Client: How does an antibody grip a surface where greasy side chains lie among charged ones, covering the former without stranding the latter? My target is bacterial small ribosomal subunit protein uS9.

Target sequence: MIQESVATGRRKQAVSSVRLRSGNGKIDVNGKTLEQYFPLEVQRATILAPLRMLGDVNSFDLIIRVSGGGVQGQVIATRLGLARAVLQEKEDMKQELKAQGFLTRDPRKKERKKYGRKKARKSFQFSKR

Starting antibody Fv: VH: EVQLVQSGAEVKKPGESLKISCKGSGYTFTSGNIGWVRQMPGKGLEWMGYIILRIDLTRYSEKFKVQVTISADKSISTAYLQWSSLKASDTAMYYCARGGNVDPGITAMDVWGQGTLVTVSS VL: DIVMTQTPLSLSVTPGQPASISCRSSQSLLEVLGLQLLHWYLQKPGQSPQLLIYEASNRFSGVPDRFSGSGSGTDFTLKISRVEAEDVGVYYCMQSRKPIYTFGQGTKVEIK

Folding the sequences together gives this model.
């Protein structure tokens, strides 16, 4: 039986504390519902992916305290925090959580173009034979 | 092939204990849940409870909470339904079913055992 | 507990004709991920139940396309566009929105 697991995830400036308990599907994010705080379904699916690996999201309650960064940073920080909380409950899930990328920060944000440092990959310089 | 194979039919007397089994094969047993469903003779399906195998979390319908125990032995990919003291009213078909394993809806029961008929009579 | 109510409880159908079964829940079955956690099963005579439709509208693998599911929130429908002899049995809806799953009473489908 899960009693309670607490873990923290970070992404850029975002920090998310995730508390995981047995429950009935209640999810509190900074005093709001998950839908109120993260209104896009893709955000909620990203956050809850580690919990869906346990096979029934609605068997758990989550208390999430998240701050800092932008919304996408908060989404990834929260997923990482949840993955770490799941790992505390069942340490043998570590390889599966790693394989899905839930124990690392998400590098998927578009890379910002920097002045003077970007250049297209050059063609090889050829000599004519 | 993915299968759930249940133990054979049982004929028991009131007051006896019983443990019936449900063995999963063809998939990673701990990646899903095993639920138990009762069907009394001529009646519909009743959800009894389930076990989330990865964390050994059991949830019971209130009706069955003190009457049965759901457990598993992961080393042999087997879930169990157990009574400490059977009653005549426990006469029924009992199914195990897998949920949440791969693709169709985590909580839909996509694979069912063949059923175990339990008859309790004096 | 979420109460699931099916109508009708019994249905006699001429082969080749359509059939429609309603399932109503006492609470919304919409999950935070946008899923409608309502599933349909068929129990043919003498057999274990089998999954037909999951998450309200998705046909399970191997299920003929004459079966379709629809609905949202508290009202759901299973339709069989042309009933065949092999479709005889009892149809159940089940909710998995709350941890104590519940079934409807069942709808017995027979051929006239």
């Amino acid at each position: 039986m899960i009693q309670e697991s607490v873990a923290t995830g970070r992404r850029k400036q975002a920090v998310s504390s995730v508390r995981l308990r047995s429950g009935n599907g209640k999810i509190d994010v900074n005093g709001k519902t998950l839908e109120q705080y993260f209104p896009l379904e893709v955000q909620r699916a990203t956050i809850l992916a580690p919990l869906r690996m346990l096979g029934d999201v609605n068997s758990f309650d989550l208390i999430i305290r998240v701050s800092g960064g932008g919304v996408q940073g908060q989404v990834i920080a929260t997923r990482l925090g949840l993955a770490r909380a799941v790992l505390q409950e069942k340490e043998d899930m570590k390889q599966e959580l790693k394989a899905q990328g839930f124990l690392t920060r998400d590098p998927r944000k578009k890379e910002r173009k920097k002045y003077g440092r970007k250049k297209a990959r050059k063609s090889f310089q050829f000599s004519k034979r | 092939e993915v299968q759930l194979v249940q133990s054979g039919a049982e004929v028991k007397k009131p007051g006896e204990s019983l443990k019936i089994s449900c063995k999963g094969s063809g998939y990673t047993f701990t990646s899903g849940n095993i639920g138990w469903v009762r069907q009394m003779p001529g009646k519909g399906l009743e959800w009894m409870g389930y076990i989330i195998l990865r964390i050994d979390l059991t949830r019971y319908s209130e009706k069955f909470k003190v009457q049965v125990t759901i457990s598993a032995d992961k080393s042999i990919s087997t879930a169990y339904l157990q009574w400490s003291s059977l009653k005549a009213s426990d006469t029924a078909m009992y199914y195990c079913a897998r949920g949440g394993n791969v693709d169709p809806g985590i909580t839909a029961m996509d694979v069912w055992g063949q059923g175990t008929l339990v008859t309790v009579s004096s | 507990d979420i109460v699931m109510t099916q109508t009708p409880l019994s249905l006699s159908v001429t082969p080749g004709q359509p059939a429609s079964i309603s399932c109503r829940s006492s609470q919304s079955l919409l999950e935070v991920l946008g899923l409608q956690l309502l599933h349909w099963y068929l129990q043919k005579p003498g057999q274990s139940p089998q999954l037909l439709i999951y998450e309200a509208s998705n046909r399970f693998s191997g299920v003929p396309d004459r079966f379709s599911g629809s609905g949202s929130g508290t009202d759901f429908t299973l339709k069989i566009s042309r009933v065949e002899a092999e479709d005889v049995g009892v149809y159940y809806c089940m909710q998995s929105r709350k941890p104590i799953y519940t079934f409807g009473q069942g709808t017995k489908v027979e051929i006239k």

Consultant: It needs to match both shape and charge. Every structure and binding effect here comes from calculation rather than experiment. Numbering is sequential along each chain, and antibody residues are marked heavy or light.

Client: What do heavy R to N at position 54 and heavy I to P at position 106 do?

Consultant: Together they are predicted to diminish binding greatly. In the starting design, heavy R54 in CDR-H2 lies against target L54 and M93 and forms a salt bridge with E96, while heavy I106 only grazes target G55. The variant has no reliable pose, so the blame cannot be divided.

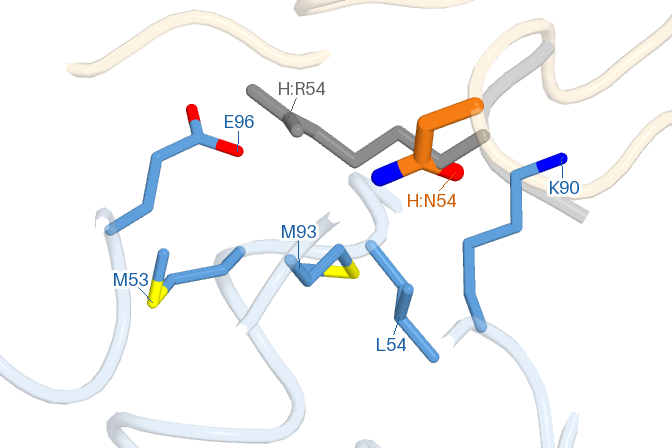
Heavy R to N at position 54, overlaid on the earlier pose near target L54, M93 and E96, with the old side chain gray, the new orange and the target blue. These views use one predicted model apiece and draw its polar contacts as dashes; the discussion ignores those that don't recur across predictions.

Client: And heavy I to H at position 52, with light V to M at position 32?

Consultant: That design is far less likely to bind, by the model. Heavy I52 normally meets target L54 and F60, and light V32 meets target L34 and E35. Polar histidine or longer methionine may fit poorly, but the new arrangement is uncertain.

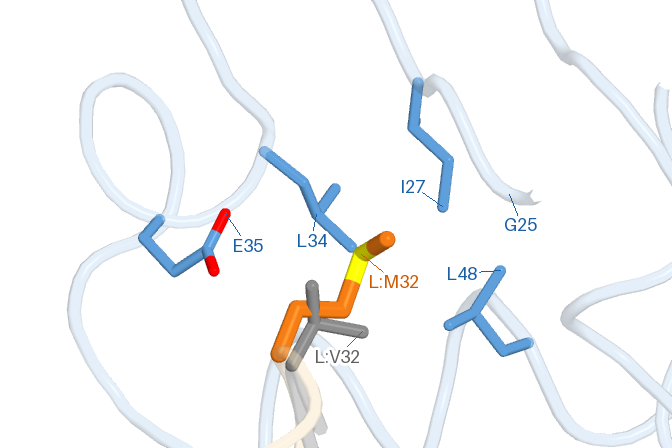
Light V to M at position 32, overlaid on the earlier pose near target L34 and E35.

Client: What about heavy Y to F at position 50 and heavy I to H at position 55?

Consultant: The calculation strongly disfavors them. Phenylalanine lacks the hydroxyl for heavy Y50's hydrogen bonds to target D56 and S59. Histidine brings polarity where heavy I55 nestles among target I2, L54, F60 and K90. Without a dependable pose, either could be responsible.

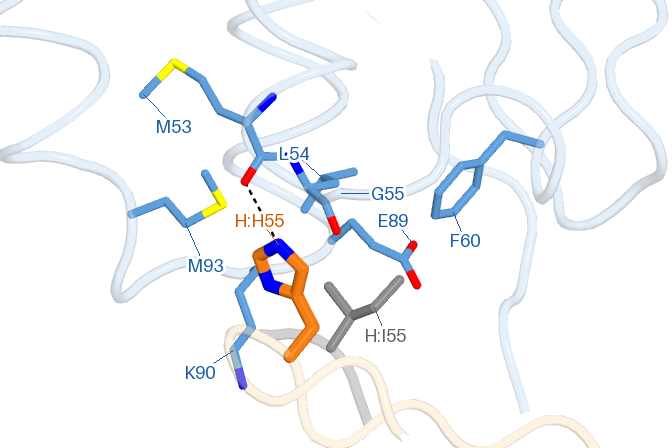
Heavy I to H at position 55, near target L54, F60 and K90.

Client: Heavy Y to L at position 50, with light R to P at position 97?

Consultant: Predicted binding diminishes sharply. The swaps remove the ring against target D56 and the CDR-L3 side chain that hydrogen-bonds to target N58. Proline might also distort that loop, though no trustworthy structure emerges.

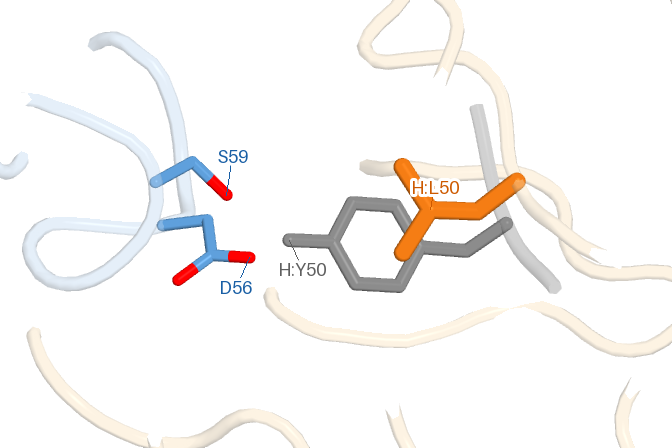
Heavy Y to L at position 50, beside target D56 and S59.

Client: How does light Y to R at position 101 fare?

Consultant: It is predicted to boost binding greatly, and becomes the running best. A hydrogen bond from CDR-L3 to target D56 becomes a salt bridge, suggesting that this carboxylate prefers a positive partner. The antibody also shifts: heavy P104 gains a backbone hydrogen bond to target R52, and heavy I52 eases off target L54.

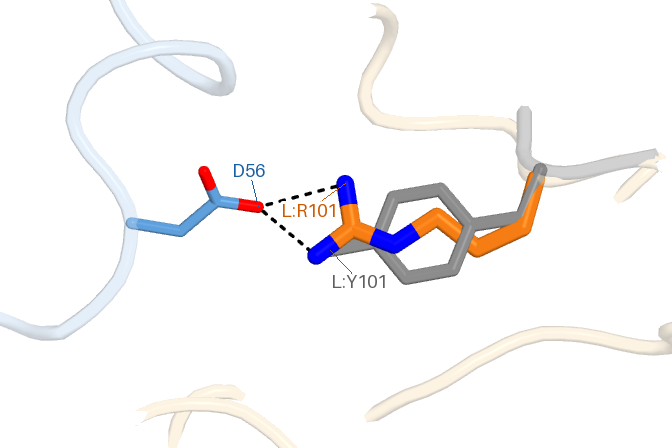
Light Y to R at position 101 beside target D56, with the old antibody overlaid on the new pose.

Client: From there, heavy L to D at position 57 and light V to L at position 32?

Consultant: The pair is disfavored by the calculation. Heavy L57 rests on target S22 and F60; aspartate instead hydrogen-bonds to S22 and touches target M1. Light L32 keeps target L34 and the backbone bond to R44, but loses E35. Uncovering the target's F60 ring may be costly, though neither swap is isolated.

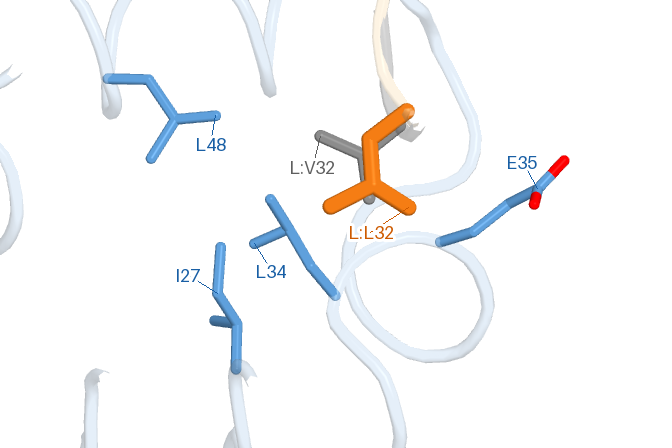
Light V to L at position 32, near target L34 and E35.

Client: What if heavy R to N at position 54 comes alone?

Consultant: By the model, that is less likely to bind than the running best. Asparagine reaches the backbone of target M53, and its own backbone bonds to target K90. Those hydrogen bonds apparently cannot replace arginine's salt bridge to target E96 and its long reach across L54 and M93.

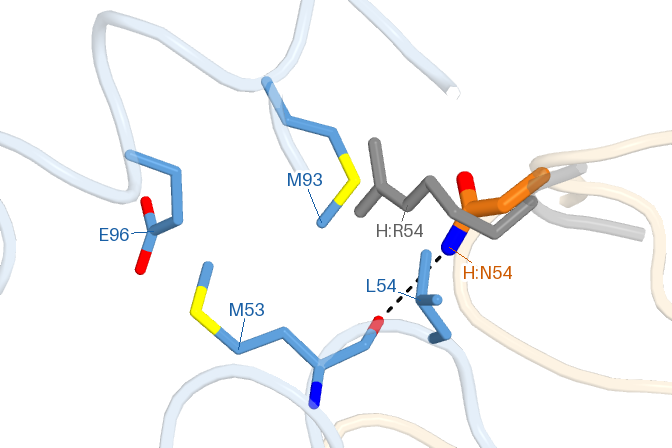
Heavy R to N at position 54, among target M53, L54, M93 and E96.

Client: And heavy G to S at position 32, with light K to G at position 98?

Consultant: They are heavily disfavored by the calculation. Heavy position 32 has no lasting target contact either way, and light K98 gives up only a faint touch on target N24. The pose moves, but the contacts do not explain the drop.

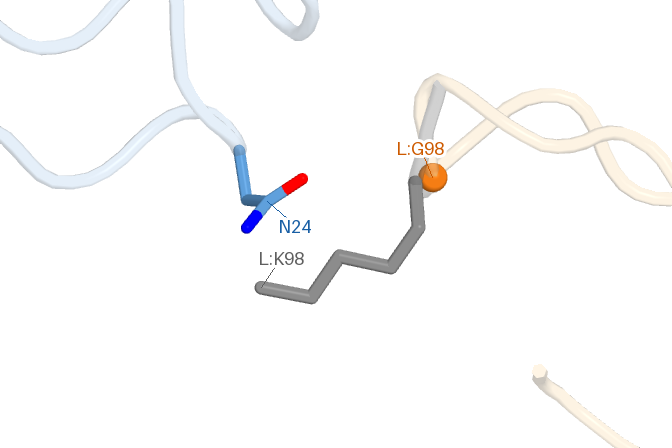
Light K to G at position 98, near target N24.

Client: Heavy G to Y at position 105, plus light P to T at position 99?

Consultant: Binding is predicted to diminish steeply. Heavy G105 in CDR-H3 skims target R52, while light P99 sits against target N24, N58 and S59. Added bulk or lost proline rigidity could matter, but the variant cannot be placed with confidence.

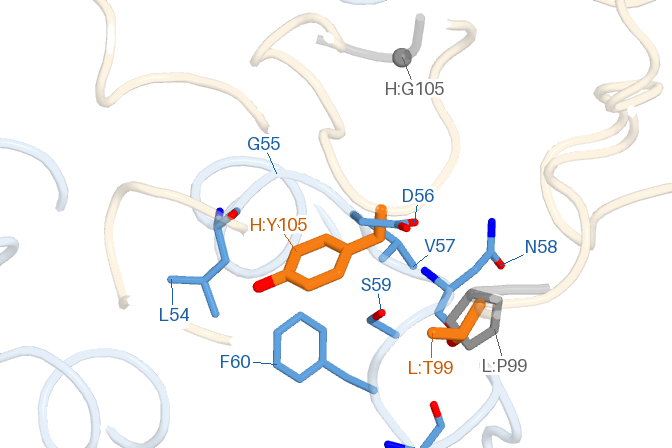
Light P to T at position 99 and heavy G to Y at position 105, overlaid on the earlier pose near target G55, N58 and S59.

Client: What about heavy S to H at position 31 and heavy Y to F at position 50?

Consultant: This design is more likely to bind, by the model, and both swaps join the running best. Heavy H31 in CDR-H1 brushes target E96, where serine has no steady contact. Heavy F50 loses the hydrogen bonds but keeps its ring against target D56. The hydroxyl thus seems dispensable here, perhaps because light R101 now pairs with that carboxylate.

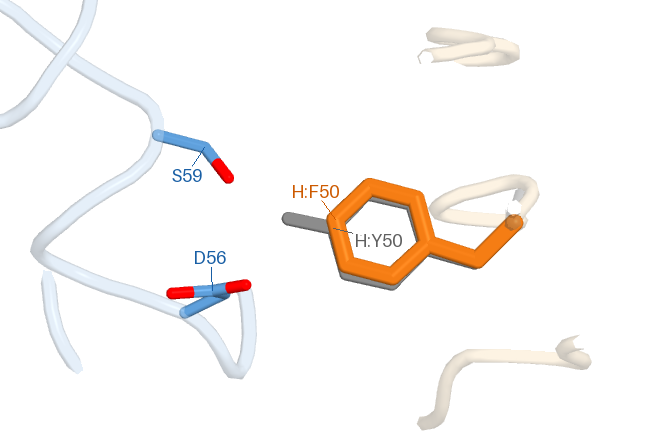
Heavy Y to F at position 50, beside target D56 and S59.

Client: Heavy N to S at position 33, with heavy I to V at position 55?

Consultant: Predicted binding is essentially unchanged, so the running best stands. Serine sheds only glancing contacts with target L54, G55 and D56. Valine keeps target I2 and K90 and trades F60 for L54, plausibly an even hydrophobic exchange.

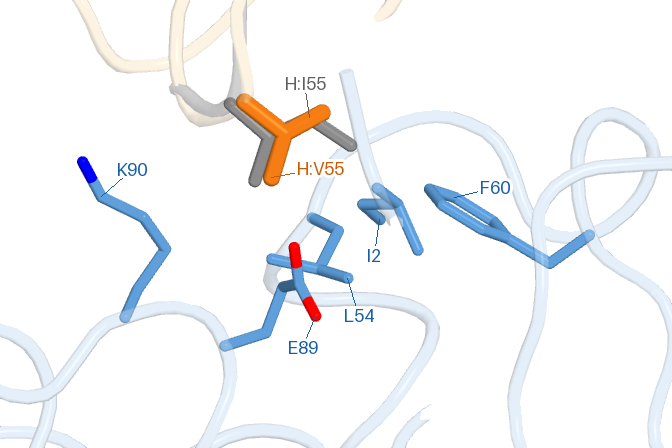
Heavy I to V at position 55, among target I2, L54, F60 and K90.

Client: And heavy P to T at position 104, with light K to Q at position 98?

Consultant: The calculation has no real preference, and neither swap is kept. Heavy P104 already lacks steady target contact in the running best, and threonine adds none. Glutamine drops the faint touch on target N24, while light E31 loses its hydrogen bond to target N58.

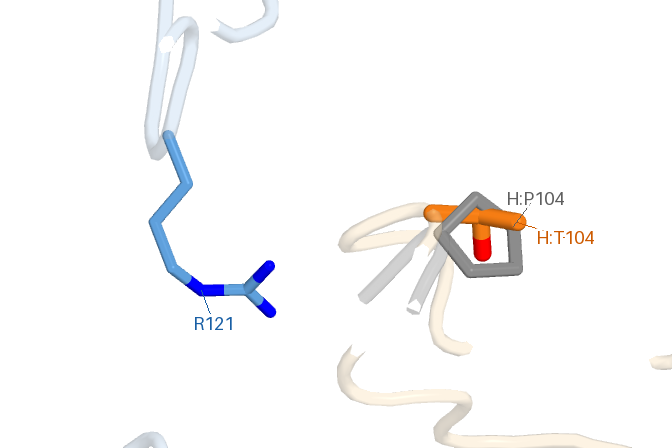
Heavy P to T at position 104, with target R121.

Client: How about heavy I to E at position 52 and heavy I to F at position 55?

Consultant: They are predicted to diminish binding. Phenylalanine adds target L54 and E89 to isoleucine's contacts. However, glutamate loses heavy I52's loose contact around target D56 and F60, and heavy F50 slips off target D56. An acid near that aspartate may be the liability, though the bulky ring could contribute.

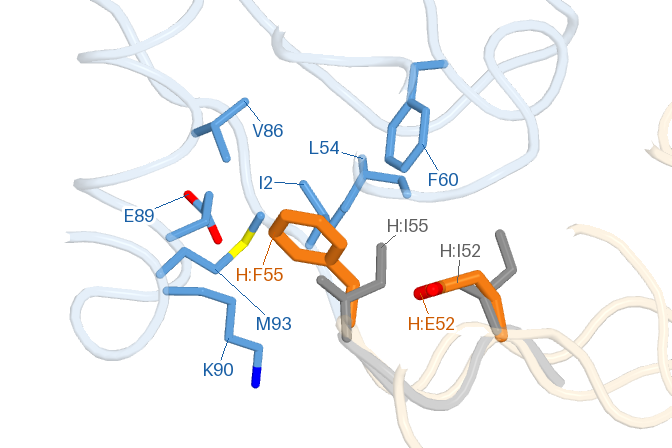
Heavy I to F at position 55 and I to E at position 52, near target L54, F60 and K90.

Client: Heavy I to M at position 55, with light E to D at position 31?

Consultant: The calculation favors this design, which becomes the running best. Methionine leaves target I2, keeps F60 and K90, and gains L54 and E89, perhaps because its flexible chain molds to the patch. The shorter light D31 loses glutamate's hydrogen bond to target N58, but light R97 gains a backbone bond there. Heavy D56 also gains a salt bridge with target K90. Neither swap can take sole credit.

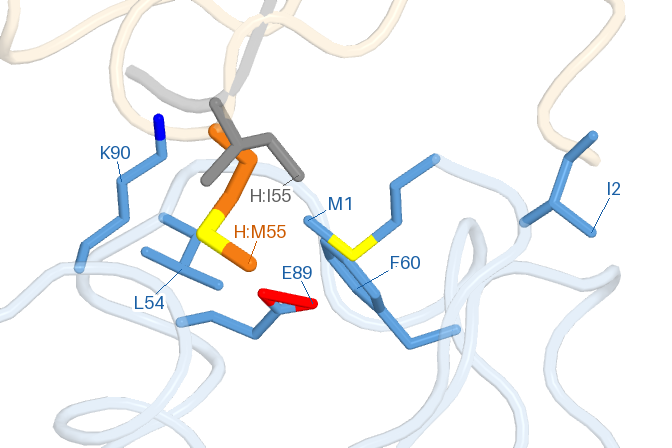
Heavy I to M at position 55, among target L54, F60, E89 and K90.

Client: Which design is best overall?

Consultant: That one, which carries heavy H31, F50 and M55 with light D31 and R101. By the model, it is far more likely to bind than the start, and its interface is confidently predicted.

Its sequence: VH: EVQLVQSGAEVKKPGESLKISCKGSGYTFTHGNIGWVRQMPGKGLEWMGFIILRMDLTRYSEKFKVQVTISADKSISTAYLQWSSLKASDTAMYYCARGGNVDPGITAMDVWGQGTLVTVSS VL: DIVMTQTPLSLSVTPGQPASISCRSSQSLLDVLGLQLLHWYLQKPGQSPQLLIYEASNRFSGVPDRFSGSGSGTDFTLKISRVEAEDVGVYYCMQSRKPIRTFGQGTKVEIK

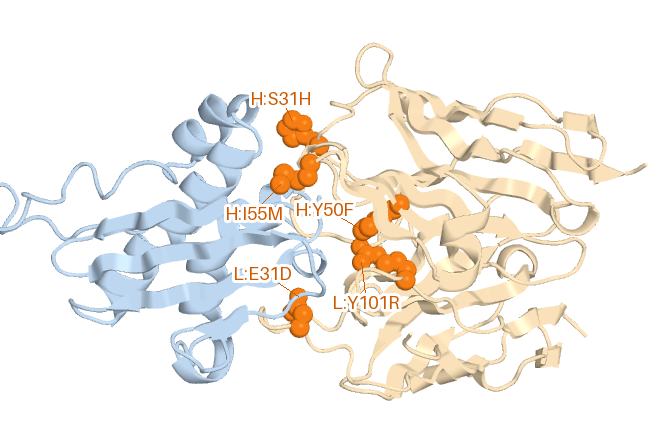
The whole final complex, with the target pale blue, the antibody pale orange and side chains that differ from the start as orange spheres.

Client: So what does this target want?

Consultant: The predictions most clearly favor arginines facing its acids: light R101 at target D56, and heavy R54 at target E96. They also favor hydrophobic side chains at heavy positions 52, 55 and 57 around target F60, and an aromatic ring at heavy position 50. Light V32 and L33 cover the target's helical surface, while light R97 and P99 hold target N58.

They disfavor shortening heavy R54 to asparagine. On the weaker evidence of paired swaps, they also argue against histidine or acids at the hydrophobic patch, and against adding or removing glycine or proline in CDR-L3.